A minibinder for a MafI family immunity protein

The target is a MafI family immunity protein from Actinomycetes.

Target sequence: MDFRQAQADILALLDESPITSSDVRSDVRELVQVGEIGLAFDTICSWLFEDSLAISRSFYERLRVLANDLEEPAAVERLDELVVD

Starting binder sequence: DEFETIAQLFSVLRRRLDRARERGGDYDDLEAALDDLVAVFDRYRAAGDLPPEARAEILERFRADFRAFNERVREARDQR

Every structure and outcome here is predicted, and none comes from a measurement.

The first mutant carries A32→R in binder helix 2, where the alanine makes no lasting contact with the target. In predicted binding, the swap leaves the binder about on par with the starting design, which remains the current lead. The arginine does not engage the target either, which probably explains the lack of effect.

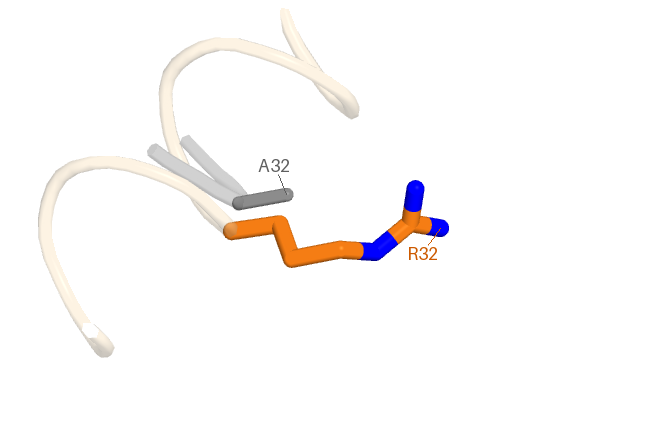
A32→R, with no target residue near enough to draw; close-ups show old side chains in gray, new ones in orange and target residues in blue. In every panel, a dashed line is a polar contact in that particular model; the discussion ignores those that don't recur across predictions.

The next mutant pairs R19→Y in helix 1 with N70→L in helix 3. Binder R19 rests against target V24 and W47 and forms a salt bridge with D27, while binder N70 touches target L39. Given both swaps, the binder is expected to bind worse. The tyrosine lies against target W47, E50 and D51, hydrogen bonding to D51, and the leucine only grazes target L39 and D42. The lost salt bridge or a poorly seated leucine could be responsible.

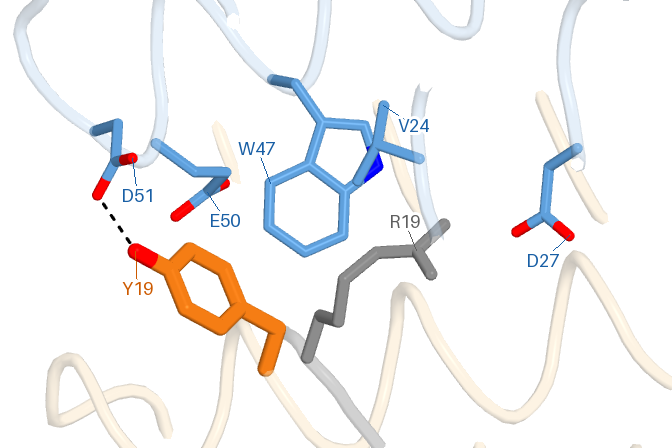
R19→Y with target V24, D27, W47, E50 and D51.

R19→Y is then combined with F66→H in helix 3, where the phenylalanine contacts target L31, E36 and L39. In sum, the pair is a roughly neutral change in predicted binding, and the lead stands. The tyrosine again hydrogen bonds to target D51, and the histidine keeps only target L39. The binder shifts, bringing its F62 and R63 against target L39 and its R67 into a salt bridge with target E72, gains that may offset the losses.

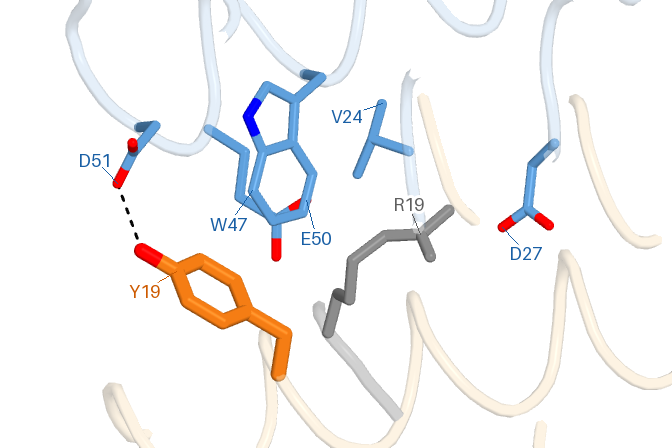
R19→Y in this pairing, with target V24, D27, W47, E50 and D51.

R77→P, near the end of helix 3, replaces an arginine that hydrogen bonds to target S46 and touches E50. The swap seems to help modelled binding, and this mutant becomes the current lead. Proline makes no lasting target contact, but the binder settles differently: its R16 trades a salt bridge with target D42 for one with E50, and its F62 reaches target L39. Proline tends to disrupt helices, so the benefit may come indirectly from an altered helix end and the new seating.

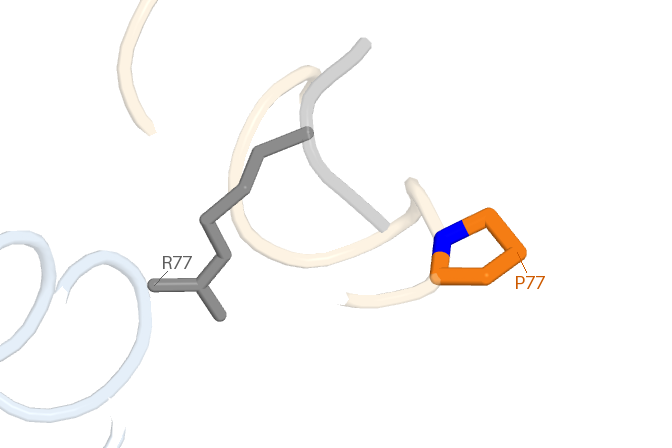
R77→P with the old binder laid onto the new pose and no target residue near enough to draw.

L9→K changes a helix 1 leucine that sits against target V34 and E36. In computed binding, the mutant is superior to the current lead and replaces it. Lysine keeps both contacts and adds a salt bridge to target E36. Its hydrocarbon stem can plausibly stand in for leucine while its charged tip complements the acid.

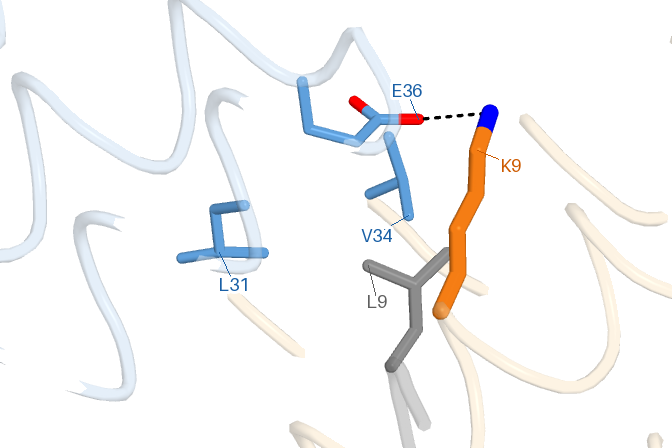
L9→K with target L31, V34 and E36.

A32→R returns together with F69→T in helix 3; neither old residue has a persistent partner on the target. With these swaps the binder is predicted to bind better, and both are carried forward. The new residues also lack such partners, although binder R16 moves from target D27 back to S46 and E50. Direct contacts do not explain the gain. The earlier neutral result for A32→R hints at the threonine, but it comes from a different background.

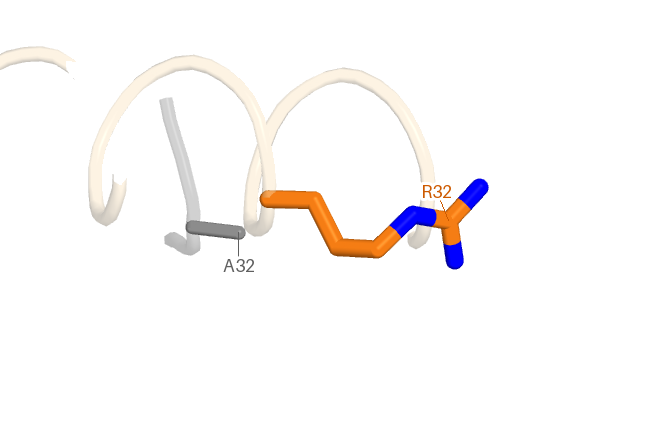
A32→R, with no target residue close enough to be shown.

F62→H alters a helix 3 ring that leans on target E36 and L39. The predicted result is an essentially neutral change, and the lead keeps phenylalanine. Histidine only brushes target L39, which suggests that close packing here is not essential when a ring remains.

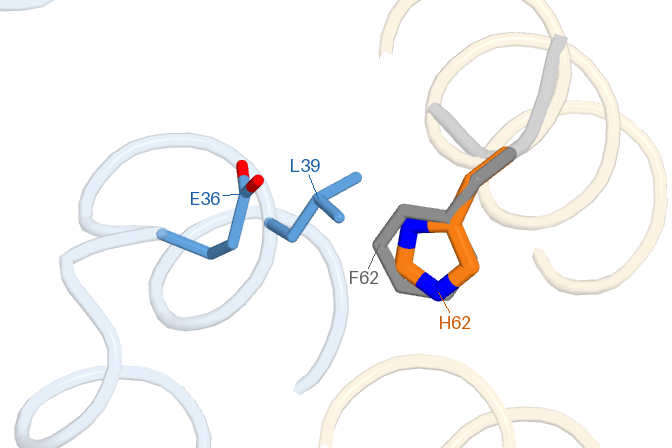
F62→H with target E36 and L39.

F66→D replaces the helix 3 phenylalanine that now covers target L31 and L39. The swap seems to hurt predicted binding severely. Aspartate still touches target L39 but loses L31, and it sits near the like charge of target D42. Lost hydrophobic cover and repulsion probably act together; histidine, tolerated earlier alongside another swap, retains a ring and brings no negative charge.

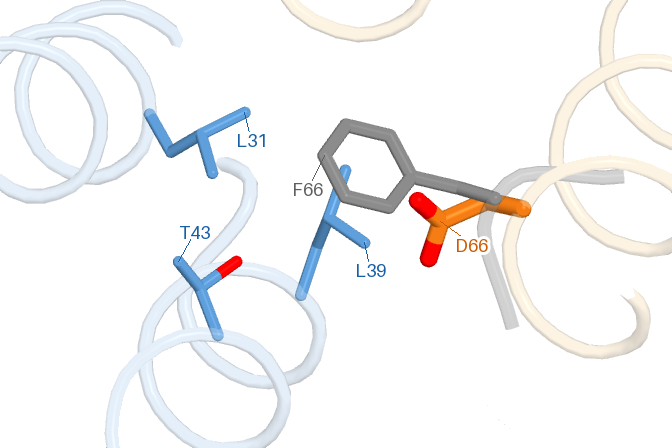
F66→D with target L31, L39 and T43.

Another mutant combines K9→A in helix 1 with R55→L and N70→L in helix 3. The lysine touches target V34 and pairs with E36, the arginine has no regular target contact, and the asparagine now hydrogen bonds to target D42, T43 and S46. In predicted binding, this mutant is far inferior to the current lead. No reliable bound arrangement emerges, so its contacts cannot be read. Leucine cannot reproduce the side-chain hydrogen bonds of asparagine and also appears in an earlier setback, making it a suspect, though no mutant isolates it.

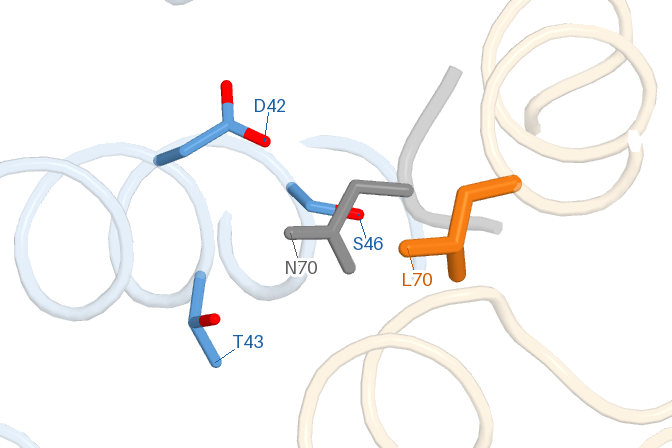
N70→L, with the mutant laid onto the earlier design's pose beside target D42, T43 and S46.

R16→K, R67→A and R80→K come together. Binder R16, in helix 1, hydrogen bonds to target S46 and pairs with E50. Binder R67, in helix 3, lies along target L39 and pairs with E72, while binder R80, in the terminal loop, skims target E50. Given all three swaps, the binder is expected to bind much worse. Its K16 preserves the bonds to target S46 and E50, but its A67 and K80 hold no lasting contact. Removing both the packing and the salt bridge at position 67 is a plausible cause, although the effects cannot be separated.

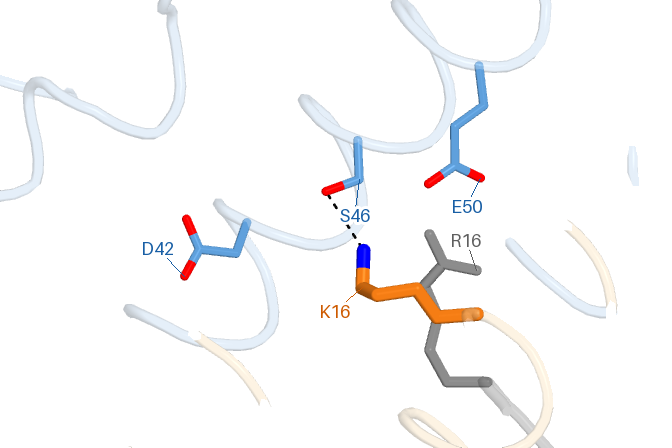
R16→K with target D42, S46 and E50.

N70→S shortens the helix 3 residue that bonds to target D42, T43 and S46. Overall, the change is computed to be about neutral, and asparagine stays. Serine keeps a hydrogen bond to target D42, which also gains a salt bridge from binder R16. A small polar group apparently suffices beside this polar patch.

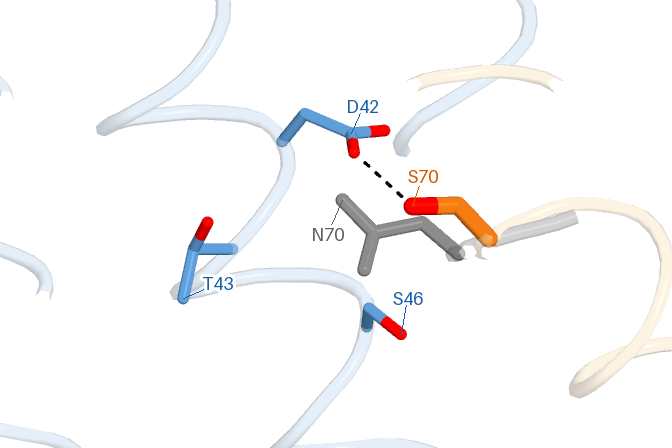
N70→S with target D42, T43 and S46.

F62→G removes the helix 3 side chain that meets target E36 and L39. The swap seems to hurt modelled binding. Glycine loses these contacts, and nothing is gained elsewhere. Since histidine is tolerated, the cost likely reflects the complete loss of bulk, the low helix propensity of glycine, or both.

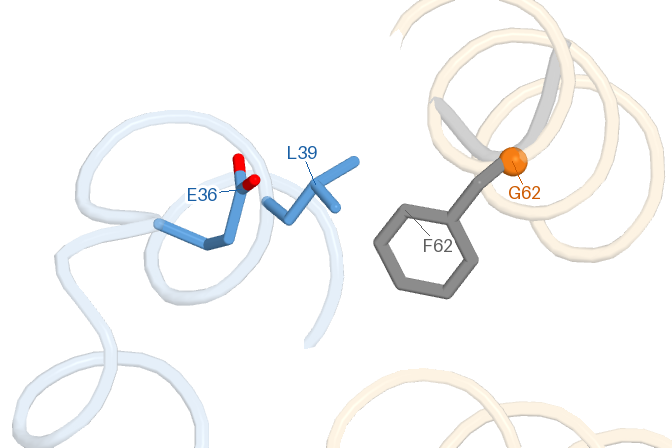
F62→G with target E36 and L39.

K9→A and R19→Y in helix 1 are next joined by P77→R in helix 3. In the lead, the lysine contacts target V34 and E36, the arginine touches target V24 and W47 and pairs with D27, and the proline has no stable partner. In predicted binding, the mutant is superior to the current lead, and all three swaps are kept. Alanine scarcely reaches target V34, while tyrosine hydrogen bonds to target D27 and rests on W47. The restored arginine lies against target F49 and E50 and hydrogen bonds to S52 and the F49 backbone. It also nears the like charge of target R78, which pairs with binder D78. Arginine may suit position 77 better now because it reaches partners it lacked at the start, but the credit belongs to the combination.

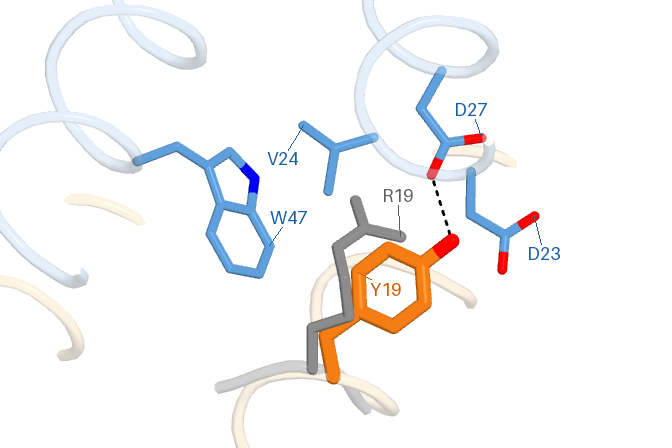
R19→Y with target D23, V24, D27 and W47.

V12→Y enlarges a helix 1 residue nestled among target D27, E30 and L31. With this swap, the binder is predicted to bind far worse. Tyrosine touches the same residues, but binder Q8 loses its hydrogen bond to target E30 and its contact with V34, and binder R15 loses its salt bridge to target E30. The ring probably crowds a site that fits valine and disturbs its neighbours.

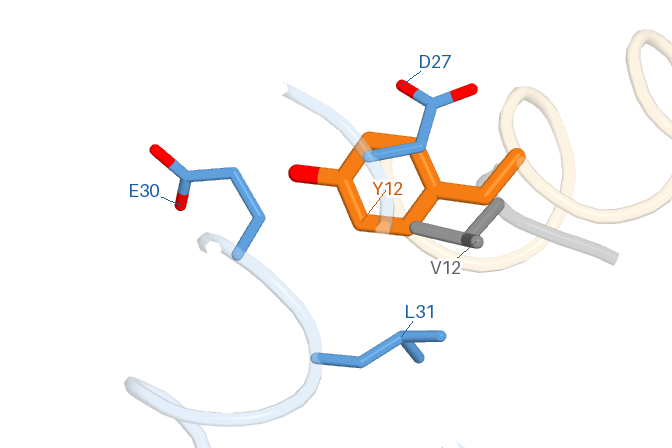
V12→Y with target D27, E30 and L31.

R23→M replaces a helix 1 arginine that lies against target W47 and forms salt bridges with E50 and D51. The predicted result is a setback. Methionine holds no lasting target contact, and binder Y19 loses its hydrogen bond to target D27. A long side chain alone appears insufficient, with positive charge likely anchoring this position to the acidic pair.

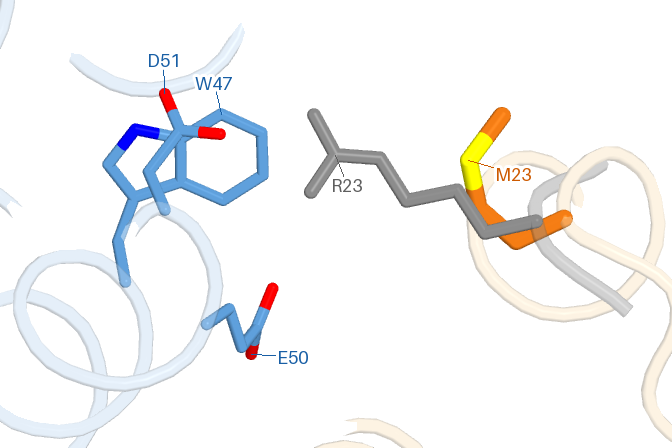
R23→M with target W47, E50 and D51.

V73→L and R77→N both fall in helix 3, where the valine touches target E50 and the arginine engages target F49, E50 and S52. The pair seems to do little to predicted binding and is not adopted. Both new residues contact target E50, and asparagine keeps the hydrogen bond to the target F49 backbone. It gives up target S52 but avoids the like charge of R78, so the effects may balance.

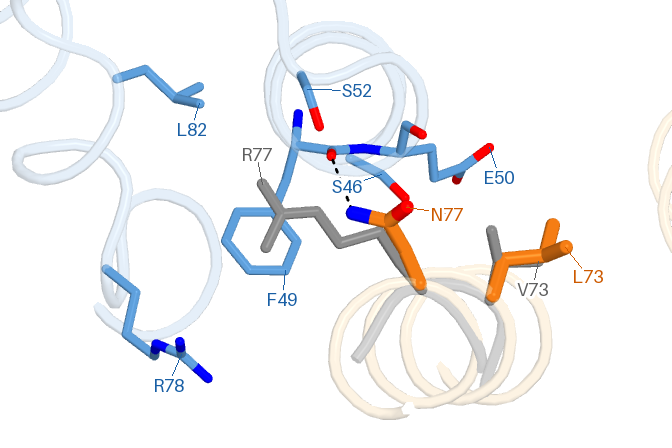
R77→N and V73→L with target S46, F49, E50, S52, R78 and L82.

The best design overall is the mutant that brings in K9→A, R19→Y and P77→R. It differs from the start by L9→A, R19→Y, A32→R and F69→T, with position 77 back at arginine. It is predicted to bind far better than the start, and its interface is modelled with confidence.

Final binder sequence: DEFETIAQAFSVLRRRLDYARERGGDYDDLERALDDLVAVFDRYRAAGDLPPEARAEILERFRADFRATNERVREARDQR

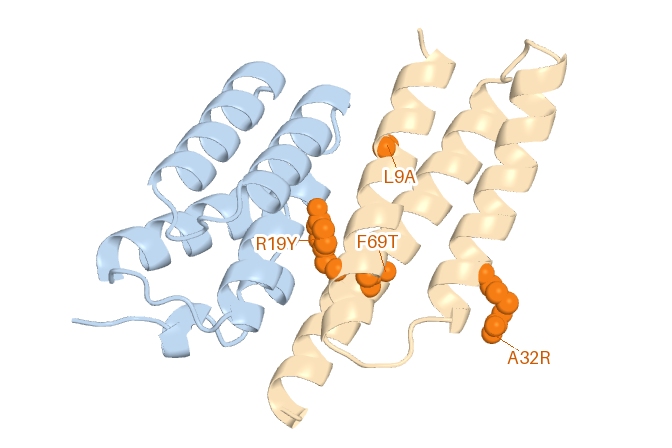
The whole final complex, with the target in pale blue, the binder in pale orange and side chains that differ from the start as orange spheres.

The predictions favor a binder whose helices 1 and 3 cover the hydrophobic patch at target L31 and L39 and meet the surrounding acids with positive charge. On the binder, that means a compact nonpolar residue at 12 and rings at 62 and 66, with arginines at 15, 16, 23, 63 and 67 facing target D27, E30, E36, E50, D51 and E72. Among those arginines, only R23 has the support of an isolated swap. Binder position 70 suits a small hydrogen bonding residue, asparagine or serine, beside target D42.

Binder positions 9, 19 and 77 depend on context: lysine at 9 and proline at 77 each help when introduced, yet the best combination has A9, Y19 and R77. The predictions argue against a bulky ring at 12, an acid at 66, glycine at 62 and loss of charge at 23. With less certainty, because other swaps accompany them, they also disfavor leucine at 70 and alanine at 67.